The target is DSBA oxidoreductase: MITTATGELSLPVSDRDHIRGPKNAPVTLVEYSDYECPYCGRAHFIVKELQQLTGDLMRFVYRHFPLTSVHPHAEQAAEAAEAAGAQGKFWEMHNHLLEHQQALDRKHLIEYAANLGLDVPRFSHELAEHAHVARIREDLLSGIQSGVNGTPTFFINGVRHDGSYDLRSLLAAIQNAAES

The starting binder is a nanobody, numbered sequentially along its chain: QVQLVETGGGLVQPGGSLRLSCTASGFTVSSLLMNWVRQAPGKGLEWLSGISAGSGTTYYADSVKGRFTISRDNAKNTLYLQMNSLQPDDTAVYFCAKEPDVVFGDGGSLSEEDYWGQGTQVTVSS

Backbone model:
Amino acid sequence: MITTATGELSLPVSDRDHIRGPKNAPVTLVEYSDYECPYCGRAHFIVKELQQLTGDLMRFVYRHFPLTSVHPHAEQAAEAAEAAGAQGKFWEMHNHLLEHQQALDRKHLIEYAANLGLDVPRFSHELAEHAHVARIREDLLSGIQSGVNGTPTFFINGVRHDGSYDLRSLLAAIQNAAES
Amino acid sequence: QVQLVETGGGLVQPGGSLRLSCTASGFTVSSLLMNWVRQAPGKGLEWLSGISAGSGTTYYADSVKGRFTISRDNAKNTLYLQMNSLQPDDTAVYFCAKEPDVVFGDGGSLSEEDYWGQGTQVTVSS
């Protein structure tokens, strides 16, 4: 039994989301996640392997859940991902942030933007003005409404995955969801 | 025991004003990012405003910027939302919300009730 009464995604996946993989994949994997959380850094590599193993079966959706009380750079890293997304480079920045979790201060975020070929003055201005905070907070609140209480938390076809997020557990749940 | 209690809602005419209050217990409102959110009938949750821990930097959604003002009174452990120029589209249940304290890995003991209260109804109607 995967489904509980309170374990359903309250905000459906839509075009507002950052989605990677086939649009019509039978399985949608949603992650609520924090760029400064070490567990989310490990989950990043698990998701990469899931994408390889599942191929066209699965699309991946990333939603922000910054734990700002314990992670001082989590929200600004999320802002950096959104600012890069505004210039068409969300996933490139996303990958870089999770792979460099010890370097998420403002100086490093600007260096990452420059290395990705972004319009750095625009990127810097959007960080300074907090242009993307409303979007990040909507993700956070949707996670809370969906029962997210820690990072990472996964939903598979709208159903919270209440088990371990290791590769074996997630792969089995994804394959099971694909068969229904 | 984390608890949030929203008050101050009611029926108001278009163009009117209300001040919402959120009294917290079990944590200090100045130690966490605090938010106001609303849910209109049959709609999803909409983030409206936030106030940062410590310094009290304020943030607003475009839909309420210039009309709503978030503030807090640390001595009373209370968050406020001053709402001016209210319109029928502002009709909703309003919640104050705290950000998560600390939960890592496969979960914690917190539930939805630990993040926001029961809400207060605001109805804008002539």

All structures and binding effects here are computed estimates that experiments would have to confirm.

## Trial 1: CDR1 and CDR3

Should the Asn35Ala + Asp106Tyr variant bind worse than the starting design? Yes, it is predicted to, so the start remains the incumbent. Originally, binder Asn35 in CDR1 grazes the target's Arg137, and binder Asp106 in CDR3 grazes the target's Tyr165. The variant cannot be placed reliably on the target, so contacts cannot explain the loss.

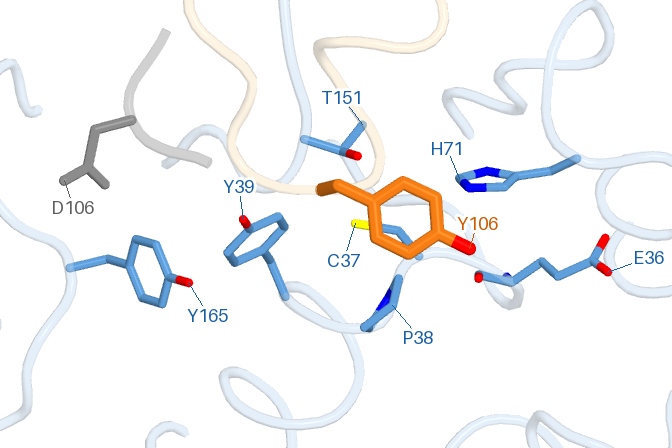
Asp106Tyr is overlaid on the earlier pose, old side chain gray and new orange, with target residues including Tyr39, His71 and Tyr165 in blue. These views use one predicted model apiece and draw its polar contacts as dashes; the text follows the consensus of the predictions, so the two can differ.

## Trial 2: Positions 35 and 104

What does Asn35Asp + Phe104Ile do to binding? Predicted binding is about unchanged, and the incumbent stays. Binder Asp35 forms a salt bridge with target Arg137. In CDR3, Ile104 rests against target Cys37 and Tyr39, whereas phenylalanine only skimmed target Thr151. These plausible new contacts bring no net benefit.

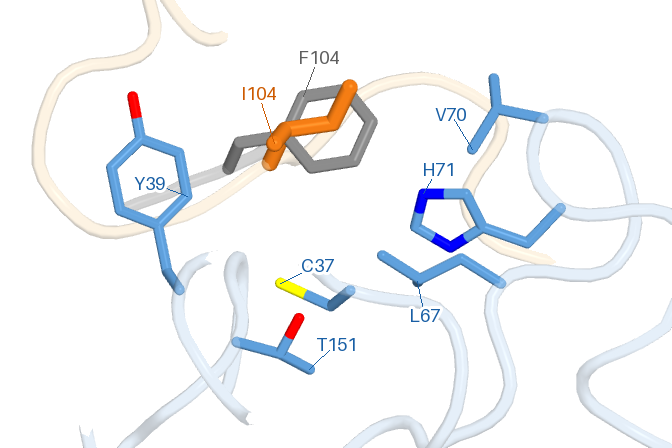
Phe104Ile is shown with target Cys37, Tyr39 and Thr151.

## Trial 3: Charges in CDR3

Can Gly105Asp + Glu112Val be regarded as beneficial? Yes, the pair improves predicted binding and enters the incumbent. Binder Gly105 lightly touched several target residues, including Tyr39, while Asp105 holds no stable contact here. Binder Glu112 grazed target Ile144 and Gln145, while Val112 meets target Ala5.

The binder's Val102 and Leu110 also gain target Leu67 and Phe65 respectively, although its Trp116 loses target Gln145. The loop may settle better onto nonpolar surface, but neither mutation can be credited alone.

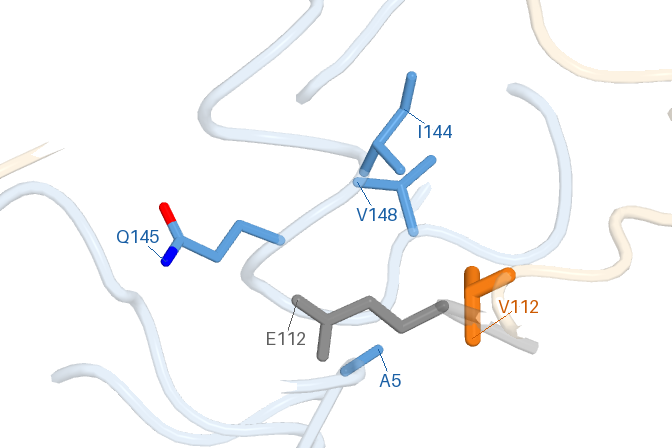
Glu112Val is shown with target Ala5, Ile144 and Gln145.

## Trial 4: Positions 99 and 110

Would Glu99Asp + Leu110Pro be preferred over the incumbent? No, neither design is predicted to bind better. In CDR3, the shorter Asp99 keeps a hydrogen bond to target Thr68 and trades contact with target Ser69 for a salt bridge to target Arg137, which loses its hydrogen bond to binder Asn35. Proline gives up leucine's packing against target Phe65, Val148 and Asn149. Gains and losses may cancel.

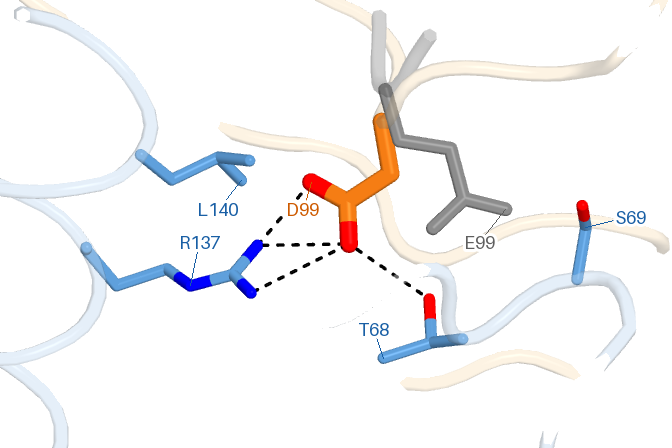
Glu99Asp is shown with target Thr68, Ser69 and Arg137.

## Trial 5: Alanine at 110

Should Leu110Ala be considered a gain-of-binding mutation? No, it is predicted to lose binding. Binder Leu110 lies against target Phe65, Val148 and Asn149, whereas alanine scarcely reaches the last of these. The binder shifts, and its Leu45 picks up target Leu141, apparently too little to replace the missing nonpolar bulk.

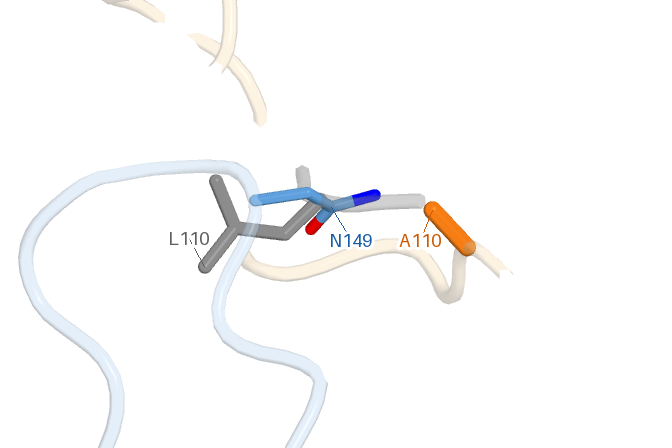
Leu110Ala is shown near target Asn149, with the old binder overlaid on the new pose.

## Trial 6: Positions 102 and 110

Should Val102Leu + Leu110Ser bind worse than the incumbent? Yes, it is expected to. Binder Val102 in CDR3 touches target Leu67 and Val70, but leucine keeps only Val70. Binder Ser110 retains just a glancing contact with target Asn149. Both sites lose nonpolar packing, and this trial cannot apportion the cost.

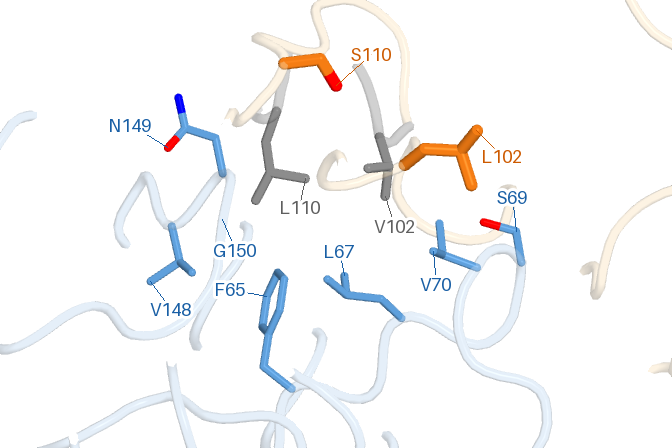
Val102Leu + Leu110Ser is shown with target Phe65, Leu67, Val70 and Asn149.

## Trial 7: Positions 110 and 115

What consequence does Leu110Asn + Tyr115Trp have? Computed binding becomes weaker. Binder Asn110 replaces leucine's packing with a hydrogen bond from its backbone to target Asn149. Near the end of CDR3, Trp115 leans on target Ile144 as tyrosine did, and binder Glu99 gains packing against target Thr68. The missing leucine is the likelier cause, though it is not isolated here.

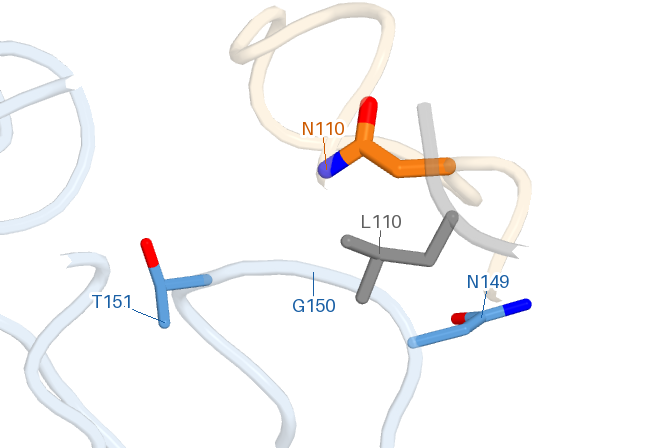
Leu110Asn is shown in the new pose with target Asn149, Gly150 and Thr151.

## Trial 8: Positions 33 and 102

Can Leu33Glu + Val102Phe be regarded as beneficial? No, it is predicted to be detrimental. In CDR1, Glu33 keeps leucine's contact with target Arg137 and adds a salt bridge, but lies near the like-charged target Glu75. Binder Phe102 loses target Val70 and only brushes Leu67, while binder Leu110 loses target Phe65. Repulsion, a poorly fitting ring or both could be responsible.

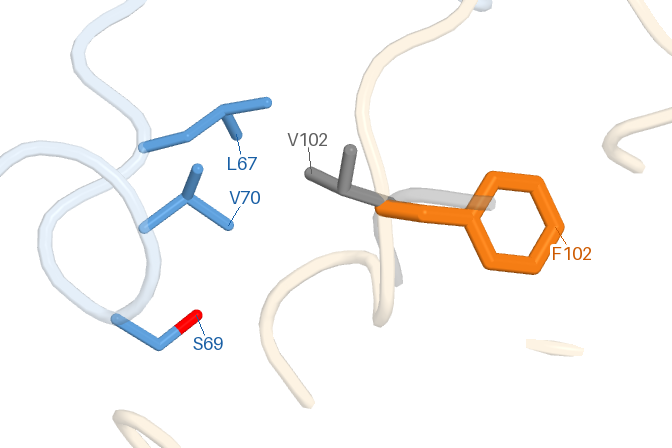
Val102Phe is shown with target Leu67, Ser69 and Val70.

## Trial 9: Serine at 110

Is Leu110Ser alone a gain-of-binding mutation? No, modelled binding declines. Serine hydrogen-bonds to the backbone of target Asn149 through both its backbone and its side chain. However, leucine's packing against target Phe65, Val148 and Asn149 disappears, and binder Phe95 loses target Met1. Polar bonds seem a poor substitute for covering this surface.

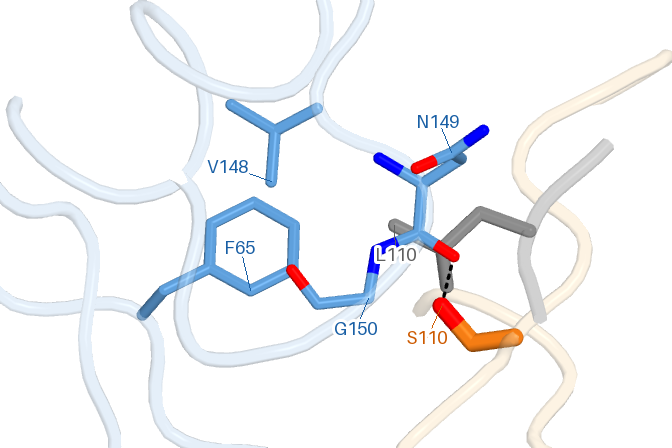
Leu110Ser is shown with target Phe65, Val148 and Asn149.

## Trial 10: Leucine at 102

Should Val102Leu alone bind worse than the incumbent? Yes, that is the prediction. Leucine leaves valine's place on target Leu67 and Val70 for target Asn149. Binder Val112 gains target Thr4, but binder Leu110 loses target Phe65. The compact valine probably fits the loop's arrangement better than a longer side chain.

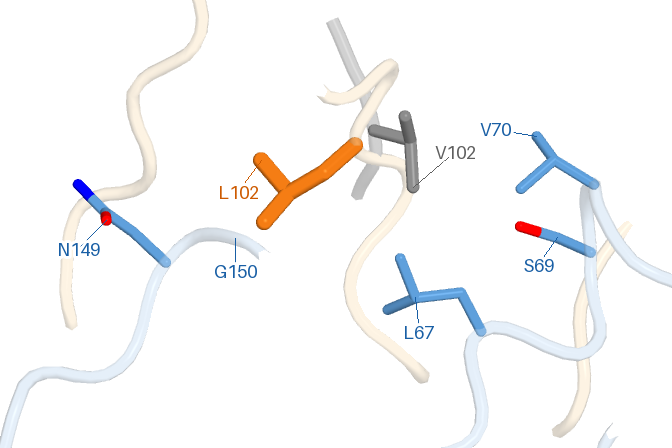
Val102Leu is shown with target Leu67, Val70 and Asn149.

## Trial 11: Valine at 32

How does Leu32Val affect binding? Predicted binding weakens. Binder Leu32 in CDR1 only grazes target Ser69, and valine has no lasting contact. Yet the binder moves: its Val112 takes over target Phe65 and Asn149 from its Leu110, and its Tyr115 leaves target Ile144. Leu32 may support the interface indirectly by positioning the binder's loops.

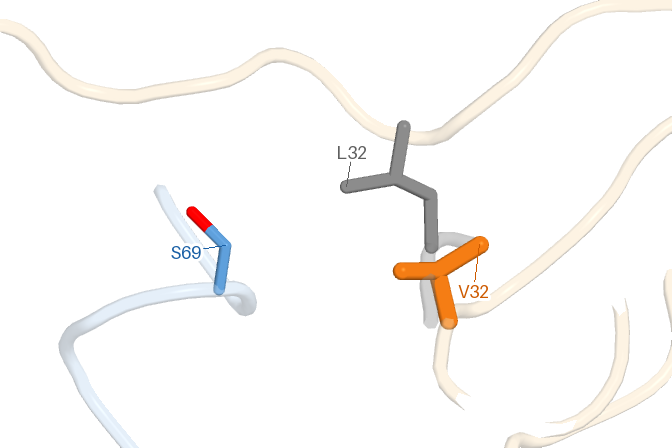
Leu32Val is shown with target Ser69.

## Trial 12: Phenylalanine at 115

Can Tyr115Phe be regarded as beneficial? Yes, it improves predicted binding and joins the incumbent. Tyrosine touched target Ile144, while phenylalanine covers both Leu141 and Ile144 on that helix. Binder Leu110 also gains target Leu67. A ring without a hydroxyl plausibly suits this hydrophobic helix face better.

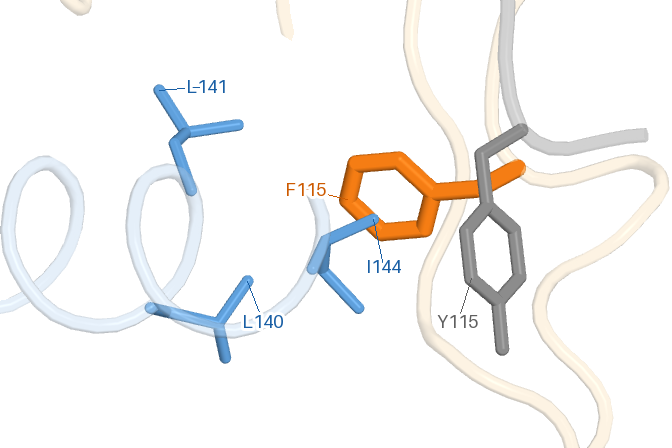
Tyr115Phe is shown with target Leu140, Leu141 and Ile144.

## Trial 13: Serine at 110 with Phe115

Would Leu110Ser be preferred over the updated incumbent? No, the incumbent is predicted to bind far better. Its Leu110 now nestles against target Phe65, Leu67, Asn149 and Gly150, with a backbone hydrogen bond to Asn149. Serine keeps only a faint touch there, and the binder shifts, suggesting that leucine anchors the loop.

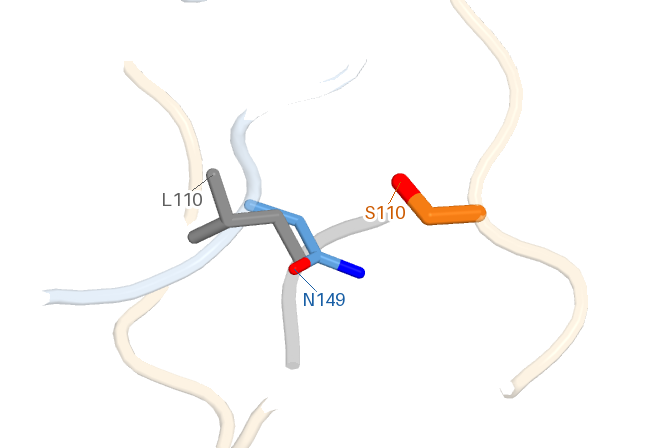
Leu110Ser is shown near target Asn149, with the old binder overlaid on the new pose.

## Trial 14: Tryptophan at 107

Should Gly107Trp count as a gain-of-binding mutation? No, computed binding falls. Binder Gly107 in CDR3 hydrogen-bonds through its backbone to target Tyr39. Tryptophan instead covers target Phe65, Leu67, Asn149 and Gly150, and binder Leu110 loses the first two. Binder Trp47 also loses target Val133. The large ring appears to compete for a patch that was already occupied.

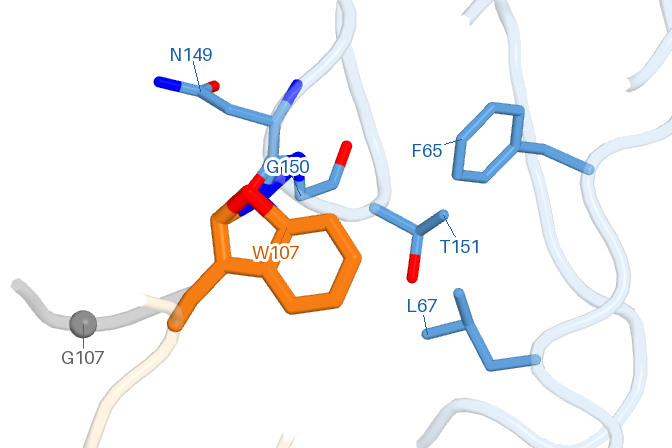
Gly107Trp is shown in the new pose with target Phe65, Leu67, Asn149 and Gly150.

## Trial 15: Asparagine at 110

Should Leu110Asn alone bind worse than the incumbent? Yes, weaker binding is expected. Of leucine's four target partners, asparagine keeps only Leu67, and the backbone bond to target Asn149 is gone. The two side chains are similar in size, so leucine's nonpolar character probably matters.

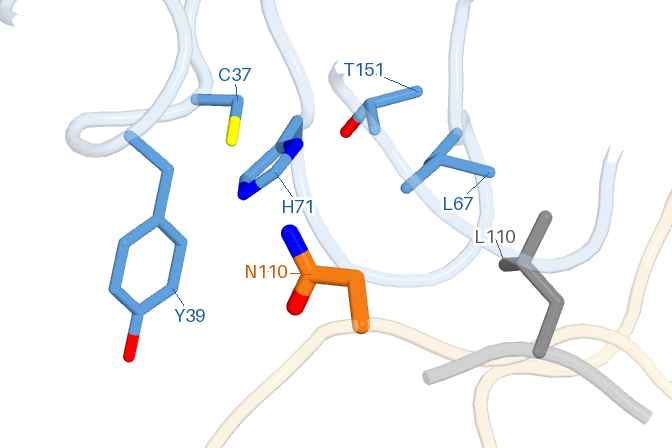
Leu110Asn is shown in the new pose with target Tyr39, Leu67 and His71.

## Trial 16: Rings at 99 and 110

What consequence does Glu99His + Leu110Trp have? Modelled binding becomes weaker. Binder His99 keeps a hydrogen bond to target Thr68 and reaches target Pro66 and Leu140, but loses glutamate's hold on target Ser69. Binder Trp110 engages target Val148 and Asn149 while leaving Phe65 and Leu67. The binder shifts, perhaps to accommodate the rings, and either mutation could be at fault.

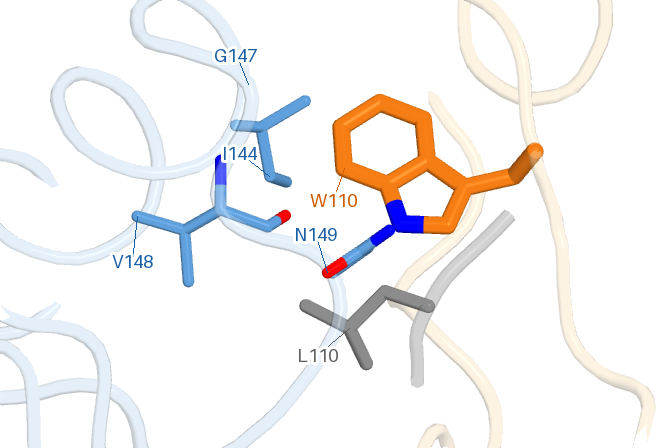
Leu110Trp is shown in the new pose with target Ile144, Val148 and Asn149.

## Trial 17: Threonine at 59

Can Tyr59Thr be regarded as beneficial? Yes, the predicted gain is large, and it joins the incumbent. In CDR2, tyrosine touched target His130, while threonine meets both His130 and Val133. Binder Glu99 gains a hydrogen bond to the backbone of target Thr68, although binder Trp116 loses target Leu141. The smaller residue may allow closer seating, but these modest changes do not fully explain so large a gain.

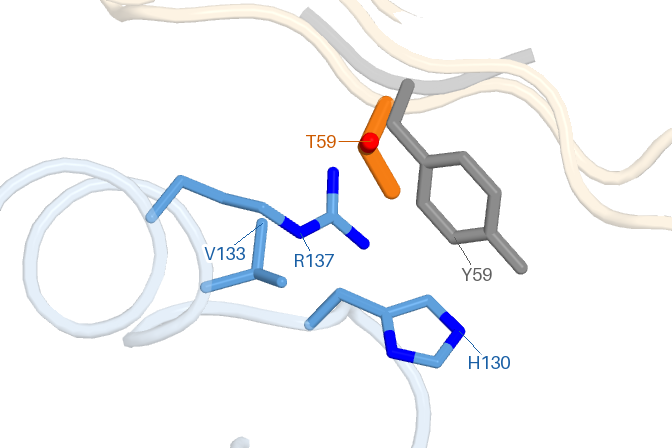
Tyr59Thr is shown with target His130, Val133 and Arg137.

## Trial 18: Serine at 107

Would Gly107Ser be preferred over the incumbent? No, the incumbent is predicted to bind far better. Its Gly107 now shares a backbone hydrogen bond with target Thr151, whereas serine finds no stable partner. Binder Glu99 loses some of its hold on target Thr68, and binder Pro100 leaves target Phe65, although binder Val112 gains target Phe65 and Asn149. Glycine may permit a loop shape that side chains disturb.

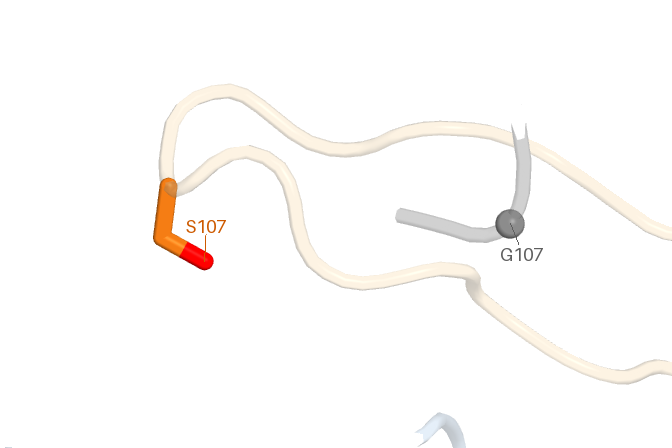
Gly107Ser is shown in the new pose, with no target residue near enough to draw.

## What the target wants

The best design overall carries Tyr59Thr + Gly105Asp + Glu112Val + Tyr115Phe. Its interface is modelled with confidence, and it is predicted to bind far better than the start.

Its sequence is: QVQLVETGGGLVQPGGSLRLSCTASGFTVSSLLMNWVRQAPGKGLEWLSGISAGSGTTTYADSVKGRFTISRDNAKNTLYLQMNSLQPDDTAVYFCAKEPDVVFDDGGSLSVEDFWGQGTQVTVSS

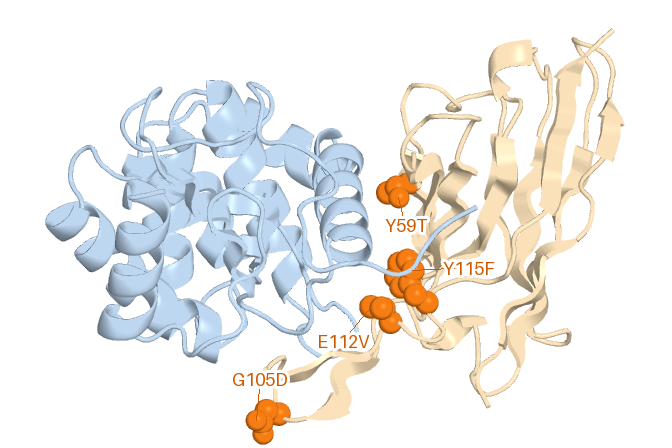
The final complex shows the target in pale blue and the binder in pale orange, with mutated side chains as orange spheres.

The predictions favor a binder whose CDR3 fits nonpolar side chains onto the target's loops: leucine at 110 against target Phe65, Leu67, Asn149 and Gly150, and compact valine at 102 against target Leu67 and Val70. They also favor phenylalanine at 115 on target Leu141 and Ile144, and small threonine at 59 beside target His130 and Val133.

Polar contacts complete the modelled interface. Binder Glu99 bonds to target Thr68 and Ser69, and binder Gly107 pairs with the backbone of target Thr151. Binder Asp105 and Val112, supported only as a pair, end up on target Tyr39 and Ile144 respectively.

The predictions disfavor alanine or polar residues at binder position 110, larger residues at 102, replacing the glycine at 107 and shortening the leucine at 32. An added salt bridge or hydrogen bond does not ensure better predicted binding, especially when existing nonpolar packing is lost in exchange.